The target was a bacterial DUF4258 domain-containing protein.

Target sequence: MSKEPFKRSDALKFARRLLDEGSVVLKQHAKDRMKERRLATTDIENIIEGGFINSEGEQRDGRWTYVIETPRMGLAVAFRCDEAGEAHELVIVSVWRKS

Starting nanobody, numbered sequentially along the chain: QVQLVESGGGLVQAGGSLRLSCAASGLIFSLYTMAWFRRAPGKEREFVAAISPSGRITYYADSVKGRFTISRDHAKNTVSLQMNSLRPEDTAVYYCAALNSDRIDLWDNEDAYDYWGQGTRVTVSA

Here is the predicted structure of the unmutated complex.
Amino acid sequence: MSKEPFKRSDALKFARRLLDEGSVVLKQHAKDRMKERRLATTDIENIIEGGFINSEGEQRDGRWTYVIETPRMGLAVAFRCDEAGEAHELVIVSVWRKS
Amino acid sequence: QVQLVESGGGLVQAGGSLRLSCAASGLIFSLYTMAWFRRAPGKEREFVAAISPSGRITYYADSVKGRFTISRDHAKNTVSLQMNSLRPEDTAVYYCAALNSDRIDLWDNEDAYDYWGQGTRVTVSA
Repeated sequence: MSKEPFKRSDALKFARRLLDEGSVVLKQHAKDRMKERRLATTDIENIIEGGFINSEGEQRDGRWTYVIETPRMGLAVAFRCDEAGEAHELVIVSVWRKS
Repeated sequence: QVQLVESGGGLVQAGGSLRLSCAASGLIFSLYTMAWFRRAPGKEREFVAAISPSGRITYYADSVKGRFTISRDHAKNTVSLQMNSLRPEDTAVYYCAALNSDRIDLWDNEDAYDYWGQGTRVTVSA
């Protein structure tokens, strides 16, 4: 059984752990968006390491999504969970600059 | 001078697995995005997978997502491609490539890559 939605503090902790473990994958959609803005992998790493989750997770198309934010950037992420419901991979869904 | 040398190619039946390896020398490995491309007979070379300089972020072509895994080992200056659930359409020469940039918009653009290996052939039989 899935353990999602994760609490905000847990989701952030898991995202940071998965980044440290090298278990972060970009979806095609996120890559396409980043293509227009010439974003680097360091931008994603900085958001995860320095950002916060300010809202509860939301379910879209059967997948829980969480938003990690800094004052300048937002990052939408999802988790792939194993059979025990533990997060084992972080999926980057979208990224944007805040105006 | 930079060298990228692929190994691990061969003949395998559909549903099987192979692990490709690429040894890099003559460059500061940790500064490079590493990628795998492939060229099937009679087709243009296409992107397969890339991994960030830190090894922390990866990206895959839709055709291989969930089946292939890219990884790198900074101590050995190697990048690997674990290929599972192989299909006949995965038959190709697989190339290792290195890009002196961490800009994500360049990862699937073969013209952006600075260095290329000679390729290793993978044949997947029905």

All structures and binding outcomes described here were computed by a predictive model, not measured.

The first design combined Leu31→Ser in CDR1 with Thr58→Ser in CDR2, and it was predicted to boost binding greatly over the starting nanobody. Binder position 31 had no lasting contact with the target before or after. Ser58 kept the backbone-to-backbone hydrogen bonds with Val24 and Leu26 on a target strand, while a further hydrogen bond to the Val24 backbone disappeared. These contacts did not explain the gain, and neither edit could be credited alone. Both were carried forward in the incumbent, the best design so far.

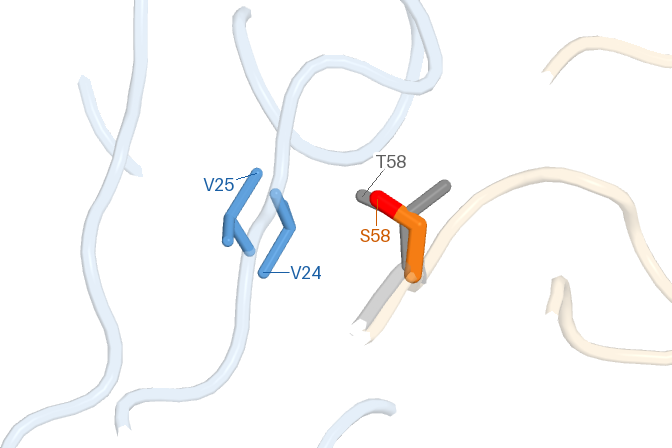
Thr58→Ser beside target Val24 and Val25, with the old side chain in gray, the new one in orange and target residues in blue. In every panel, a dashed line is a polar contact in that particular model; the text follows the consensus of the predictions, so the two can differ.

Ser52→Thr and Arg56→Tyr, both in CDR2, were together expected to hurt binding badly. Binder Arg56 had formed salt bridges with an acidic cluster on the target: Asp20, Glu45 and Glu49. Tyrosine lay against target Leu19, Asp20 and Glu45 but had no charge to offer them. Thr52 still touched target Thr41, yet CDR3 lost its backbone hydrogen bonds to target Leu39 and Thr41. Either edit could have been responsible, and neither was kept.

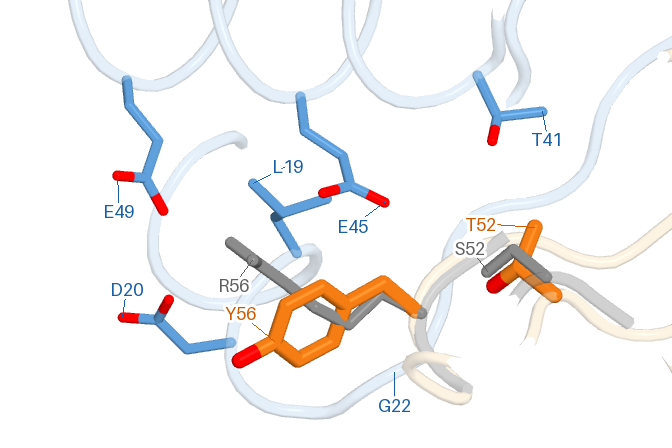
Arg56→Tyr and Ser52→Thr with target Leu19, Asp20, Thr41, Glu45 and Glu49.

Pairing Ser58→Val in CDR2 with Asp102→Trp in CDR3 was predicted to boost binding. Val58 preserved the backbone pairing and added contact with target Val25. Trp102 gave up the aspartate's hydrogen bonds to target Thr41 and Thr42, stayed against Ala40 and reached Arg38, whose flat, charged end can suit an aromatic ring. Binder Arg103 also ceased to crowd that like-charged arginine, while binder Ile104 gained contact with target Lys35 and lost its backbone bond to Leu39. This design became the incumbent, although the pair left each edit's share unresolved.

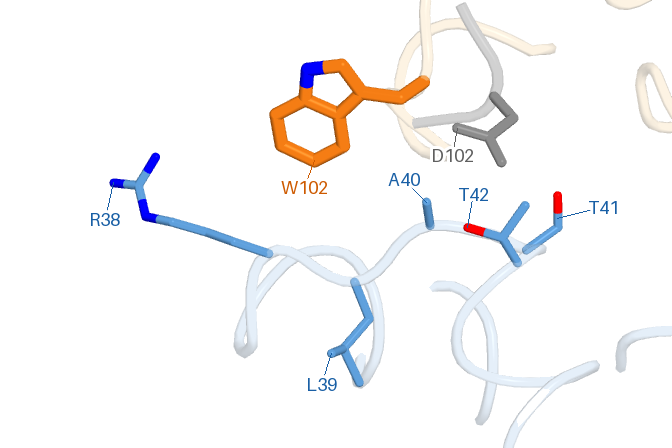
Asp102→Trp beside the target stretch from Arg38 to Thr42.

The next design carried Val58→Tyr in CDR2 and Ile104→Met in CDR3, and was predicted to diminish binding sharply. In the incumbent, Ile104 nestled among target Leu26, Lys31, Met34 and Lys35. The edited nanobody could not be placed reliably on the target, so its contacts were unknown. A flexible methionine may have fitted that site poorly, or tyrosine may have been too bulky beside the target strand.

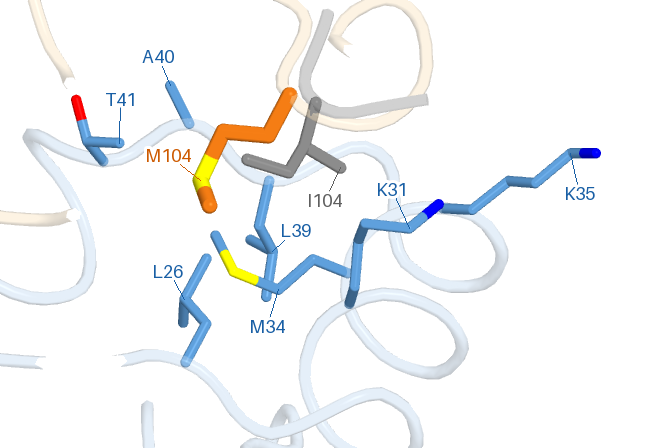
Ile104→Met with target Leu26, Lys31, Met34 and Lys35.

Two neighboring CDR3 edits, Ile104→Gln and Asp105→Glu, were expected to hurt binding severely. Gln104 left the isoleucine's site and only grazed the target loop from Arg38 to Ala40. Glu105 kept the negative charge but lost the aspartate's contact with target Lys35, which binder Leu106 touched instead. Binder Trp102 also came away from target Arg38 and Ala40, suggesting that much of CDR3 had shifted. The incumbent stayed.

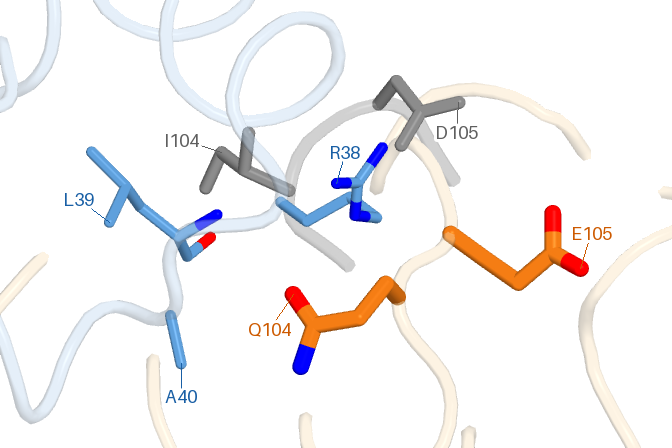
Ile104→Gln and Asp105→Glu near target Arg38, Leu39 and Ala40, with the old binder superimposed on the new pose.

Gly55→Asn in CDR2 came with Trp107→Gln in CDR3, a combination predicted to diminish binding greatly. Gly55 had merely brushed target Gly22, whereas Trp107 had rested against target Thr41. No trustworthy model of the new complex emerged. Glycine permits tight turns and tryptophan supplies a broad packing surface, so the loss could have reflected loop shape, packing or both.

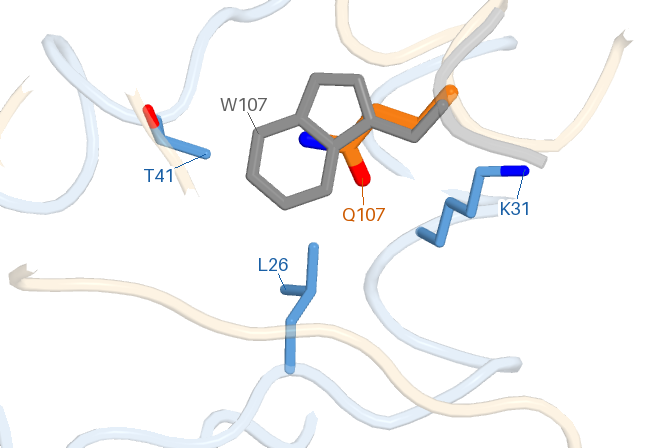
Trp107→Gln with target Leu26, Lys31 and Thr41.

A design with Arg56→Lys in CDR2 and Ile104→Phe in CDR3 was expected to hurt binding substantially. Its position on the target was too uncertain to interpret. Both edits preserved chemical class while changing shape. Lysine lacks the forked end with which Arg56 had engaged the target's acidic cluster, and a phenylalanine ring needs more room than Ile104 had occupied beside target Leu26 and Met34. Either difference might have mattered.

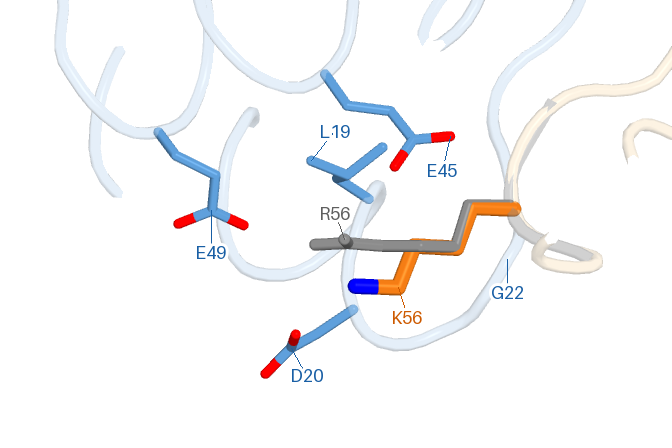
Arg56→Lys with target Leu19, Asp20, Glu45 and Glu49.

Ser54→Thr in CDR2 and Asp105→Arg in CDR3 were jointly predicted to diminish binding steeply. Ser54 had hydrogen-bonded to target Glu45, and Asp105 had lain against target Lys35. With no dependable pose for the variant, the cause could only be inferred. Arginine would have brought positive charge toward a target helix bearing Lys31 and Lys35, while threonine's extra methyl group might have disturbed the hydrogen bond.

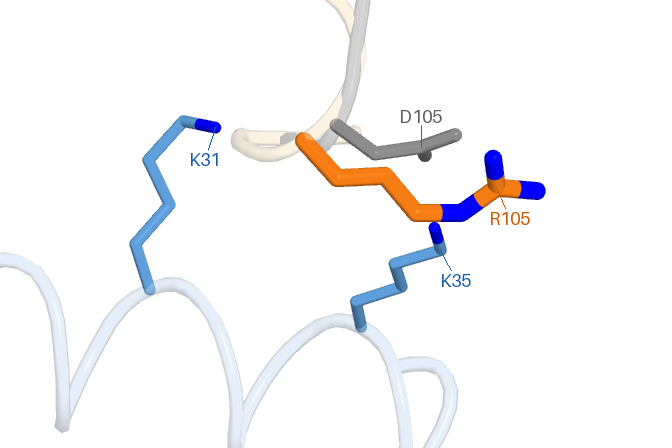
Asp105→Arg near target Lys31 and Lys35, with the variant superimposed on the earlier design's pose.

On its own, the CDR2 edit Arg56→Thr was expected to hurt binding greatly. The nanobody again found no convincing placement, but this time the loss belonged to one position. Short, neutral threonine could hardly have replaced the salt bridges to target Asp20, Glu45 and Glu49, or the contact with Leu19. This suggested that the arginine anchored CDR2 through its reach and charge.

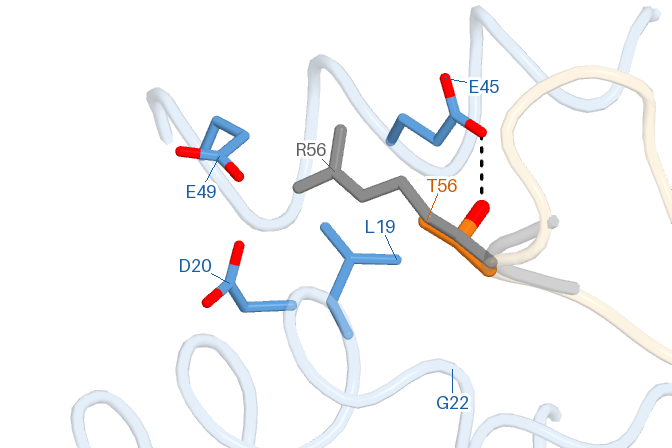
Arg56→Thr with target Leu19, Asp20, Glu45 and Glu49.

Combining Val58→Glu in CDR2 with Asp105→Ser in CDR3 was predicted to diminish binding markedly. The original side chains had touched target Val25 and Lys35, respectively, and the new complex was too uncertain to show what replaced those contacts. Glutamate may have been unwelcome beside the nonpolar valine, and serine removed a negative charge that may have complemented the lysine.

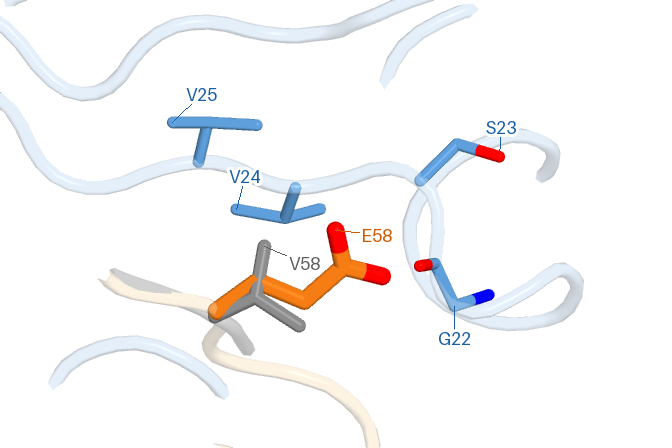
Val58→Glu beside target Gly22 to Val25, with the variant overlaid on the earlier design's pose.

Next came Ser54→Lys in CDR2 with Trp102→Leu in CDR3, which were expected to hurt binding heavily. Lys54 lost the serine's hydrogen bond to target Glu45 and found no stable partner, so an opposite charge nearby did not guarantee a salt bridge. Leu102 only skimmed target Ala40, Thr41 and Thr42 and no longer reached Arg38. Binder Ile104 also exchanged target Lys35 for Thr41. Both edited sites had lost contacts, leaving the blame unassigned.

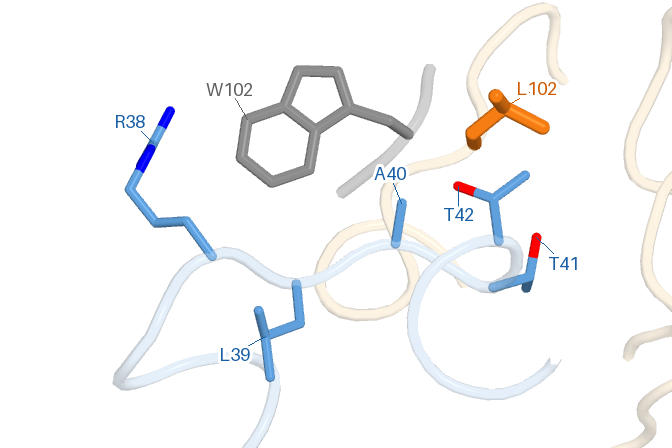
Trp102→Leu beside target Arg38 to Thr42.

Ile104→Gln was then tried alone and was predicted to diminish binding strongly. Glutamine still touched target Leu26 and Met34, but it met Ala40 and Thr41 in place of Lys31 and Lys35 on the helix. Being in contact was evidently not enough. A longer, flexible side chain ending in an amide probably suited this largely nonpolar site less well than compact isoleucine.

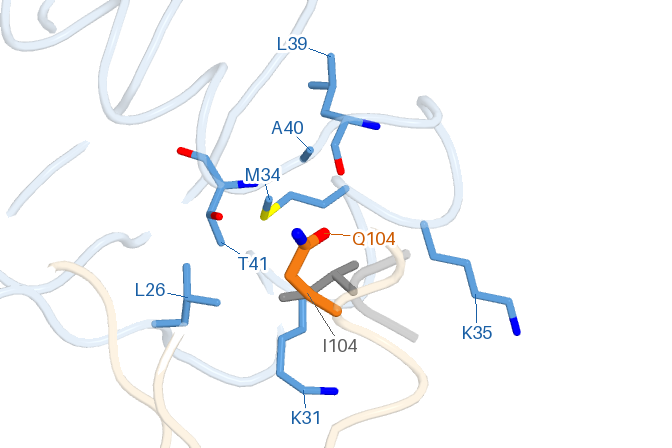
Ile104→Gln among target Leu26, Lys31, Met34, Lys35, Ala40 and Thr41.

Arg56→Tyr in CDR2 and Ile104→Tyr in CDR3 together were expected to hurt binding by a wide margin. No reliable bound arrangement was found. The design removed the positive charge facing the target's acidic cluster and introduced a large ring at the position that had faced target Leu26 and Met34. Both were plausible liabilities, but their effects could not be separated.

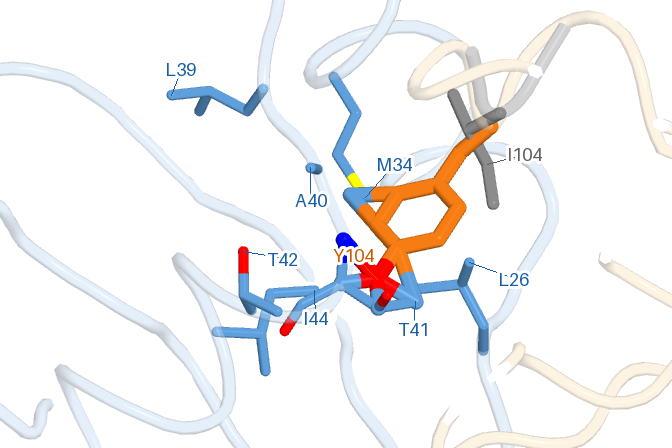
Ile104→Tyr with target Leu26, Met34, Leu39, Thr41 and Ile44.

The adjacent CDR2 edits Ser52→Asp and Pro53→Asn were predicted to diminish binding, clearly though not drastically. Asp52 stayed against target Thr41 and gained a hydrogen bond to it, but also put a negative charge close to target Glu45. Asn53 lost the proline's faint contact with Thr41. Repulsion, or a loop loosened by the removal of proline, may have outweighed the new bond. The incumbent was retained.

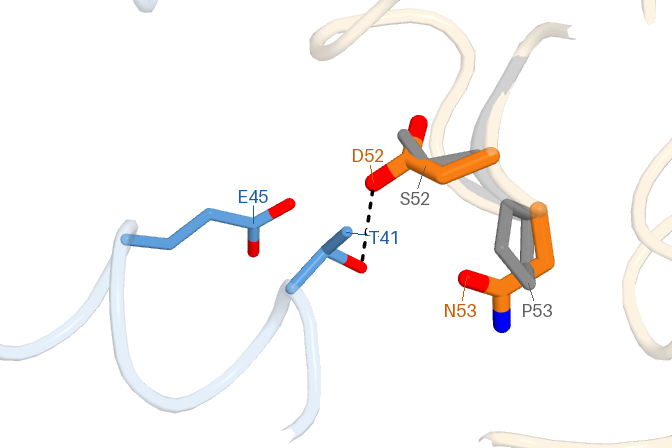
Ser52→Asp and Pro53→Asn with target Thr41 and Glu45.

Val58→Ser, which returned this CDR2 position to an earlier residue, was expected to help binding. Serine kept the backbone hydrogen bonds to target Val24 and Leu26 and gave up the contact with Val25. Binder Lys65 also no longer sat close to target Lys27, which may have eased repulsion. This design became the incumbent. It differed from the first design only by Asp102→Trp, so the earlier predicted gain could now be traced to the tryptophan rather than the valine that accompanied it.

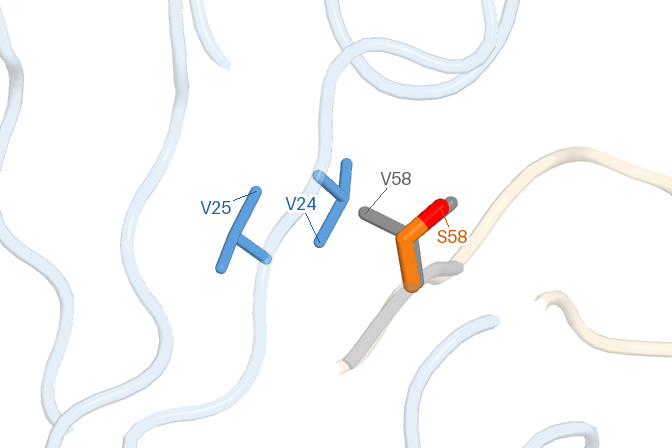
Val58→Ser beside target Val24 and Val25.

In CDR3 of the new incumbent, Asp108→Trp was predicted to diminish binding greatly. The aspartate had formed a salt bridge with target Lys31, whereas tryptophan simply leaned on that lysine. Binder Trp102 also lost target Arg38, and binder Ile104 lost target Lys31 and Lys35. The missing charge pair or the added bulk apparently unsettled the wider loop.

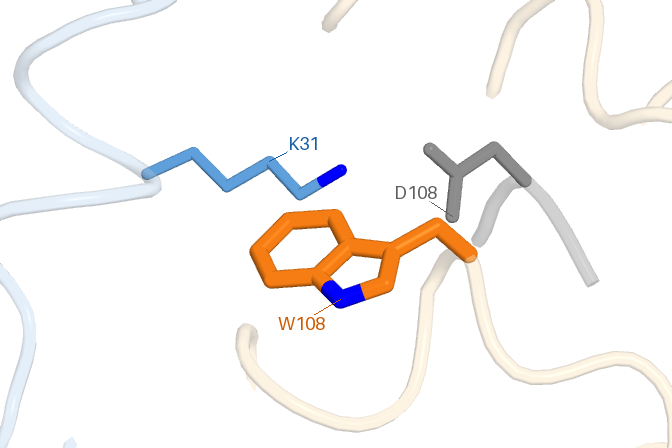
Asp108→Trp beside target Lys31.

Ser52→Thr, this time alone in CDR2, was expected to hurt binding badly. Both residues touched target Thr41, so the local contact did not explain the result. Farther away, binder Trp102 lost target Arg38 and Ala40, and binder Ile104 lost target Lys35, hinting that the extra methyl group displaced CDR3. The earlier loss from Ser52→Thr with Arg56→Tyr therefore need not have come from the tyrosine alone.

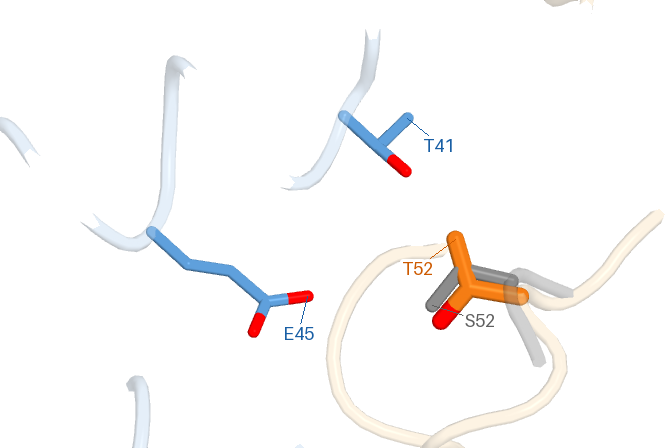
Ser52→Thr with target Thr41 and Glu45.

The CDR3 edit Ile104→Thr was predicted to leave binding about unchanged. Threonine stayed against target Leu26 and Met34, and traded packing against Lys31 and Lys35 for a backbone hydrogen bond with Lys31. Binder Trp102 and Trp107 gained contacts with target Leu39 and Leu26, respectively. Like isoleucine, and unlike glutamine, threonine branches at its beta carbon, so compact shape may have mattered more here than a wholly nonpolar side chain. The incumbent kept Ile104.

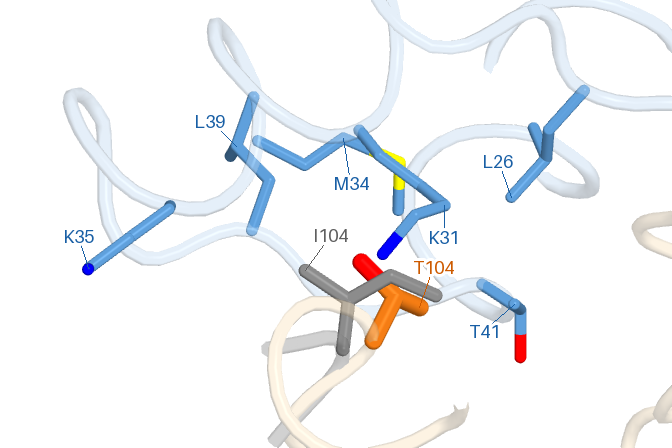
Ile104→Thr among target Leu26, Lys31, Met34, Lys35 and Leu39.

One position along, Asp105→Val was expected to hurt binding severely. Valine lay against target Lys35 just as aspartate had, so the contacts offered no direct explanation. The aspartate may have supplied electrostatic attraction without a formal salt bridge, or supported the shape of CDR3. The edit was not kept.

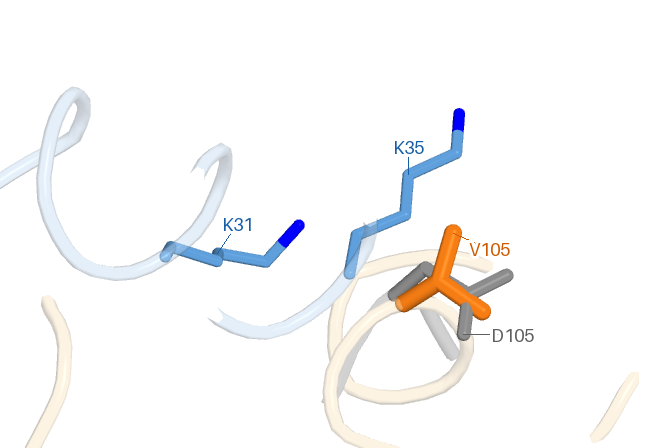
Asp105→Val with target Lys31 and Lys35.

The best design overall was the incumbent left by Val58→Ser. It differed from the starting nanobody by Leu31→Ser, Thr58→Ser and Asp102→Trp, which together were predicted to boost binding greatly, and its interface was modelled with confidence.

Final sequence: QVQLVESGGGLVQAGGSLRLSCAASGLIFSSYTMAWFRRAPGKEREFVAAISPSGRISYYADSVKGRFTISRDHAKNTVSLQMNSLRPEDTAVYYCAALNSWRIDLWDNEDAYDYWGQGTRVTVSA

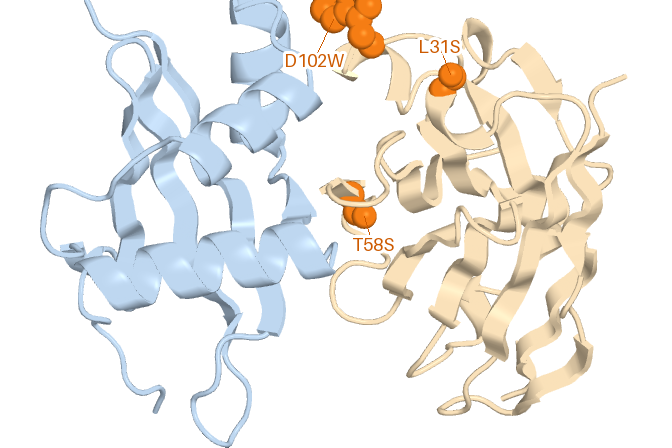
The whole final complex, with the target in pale blue, the binder in pale orange and the side chains of binder Ser31, Ser58 and Trp102 as orange spheres.

Against this target, the predictions favored a CDR2 that paired its backbone with target Val24 and Leu26 through position 58, where serine did better than valine. They also favored long, positive Arg56 facing target Asp20, Glu45 and Glu49, and small Ser52 against target Thr41. Binder Ser54 supplied a hydrogen bond to target Glu45. Binder Ile57, Tyr59 and Tyr60 covered the target strand and its surroundings, but were never edited.

In CDR3, the predictions favored aromatic Trp102 against target Arg38 and Ala40, and a compact, beta-branched isoleucine or threonine at 104 against target Leu26 and Met34. Acidic Asp105 and Asp108 suited target Lys35 and Lys31, while binder Trp107, changed only in a pair, lay against target Thr41. The clearest things to avoid were losing the arginine at binder position 56, adding even a methyl group at 52, placing glutamine at 104, and exchanging the aspartate at 105 or 108 for a hydrophobic side chain.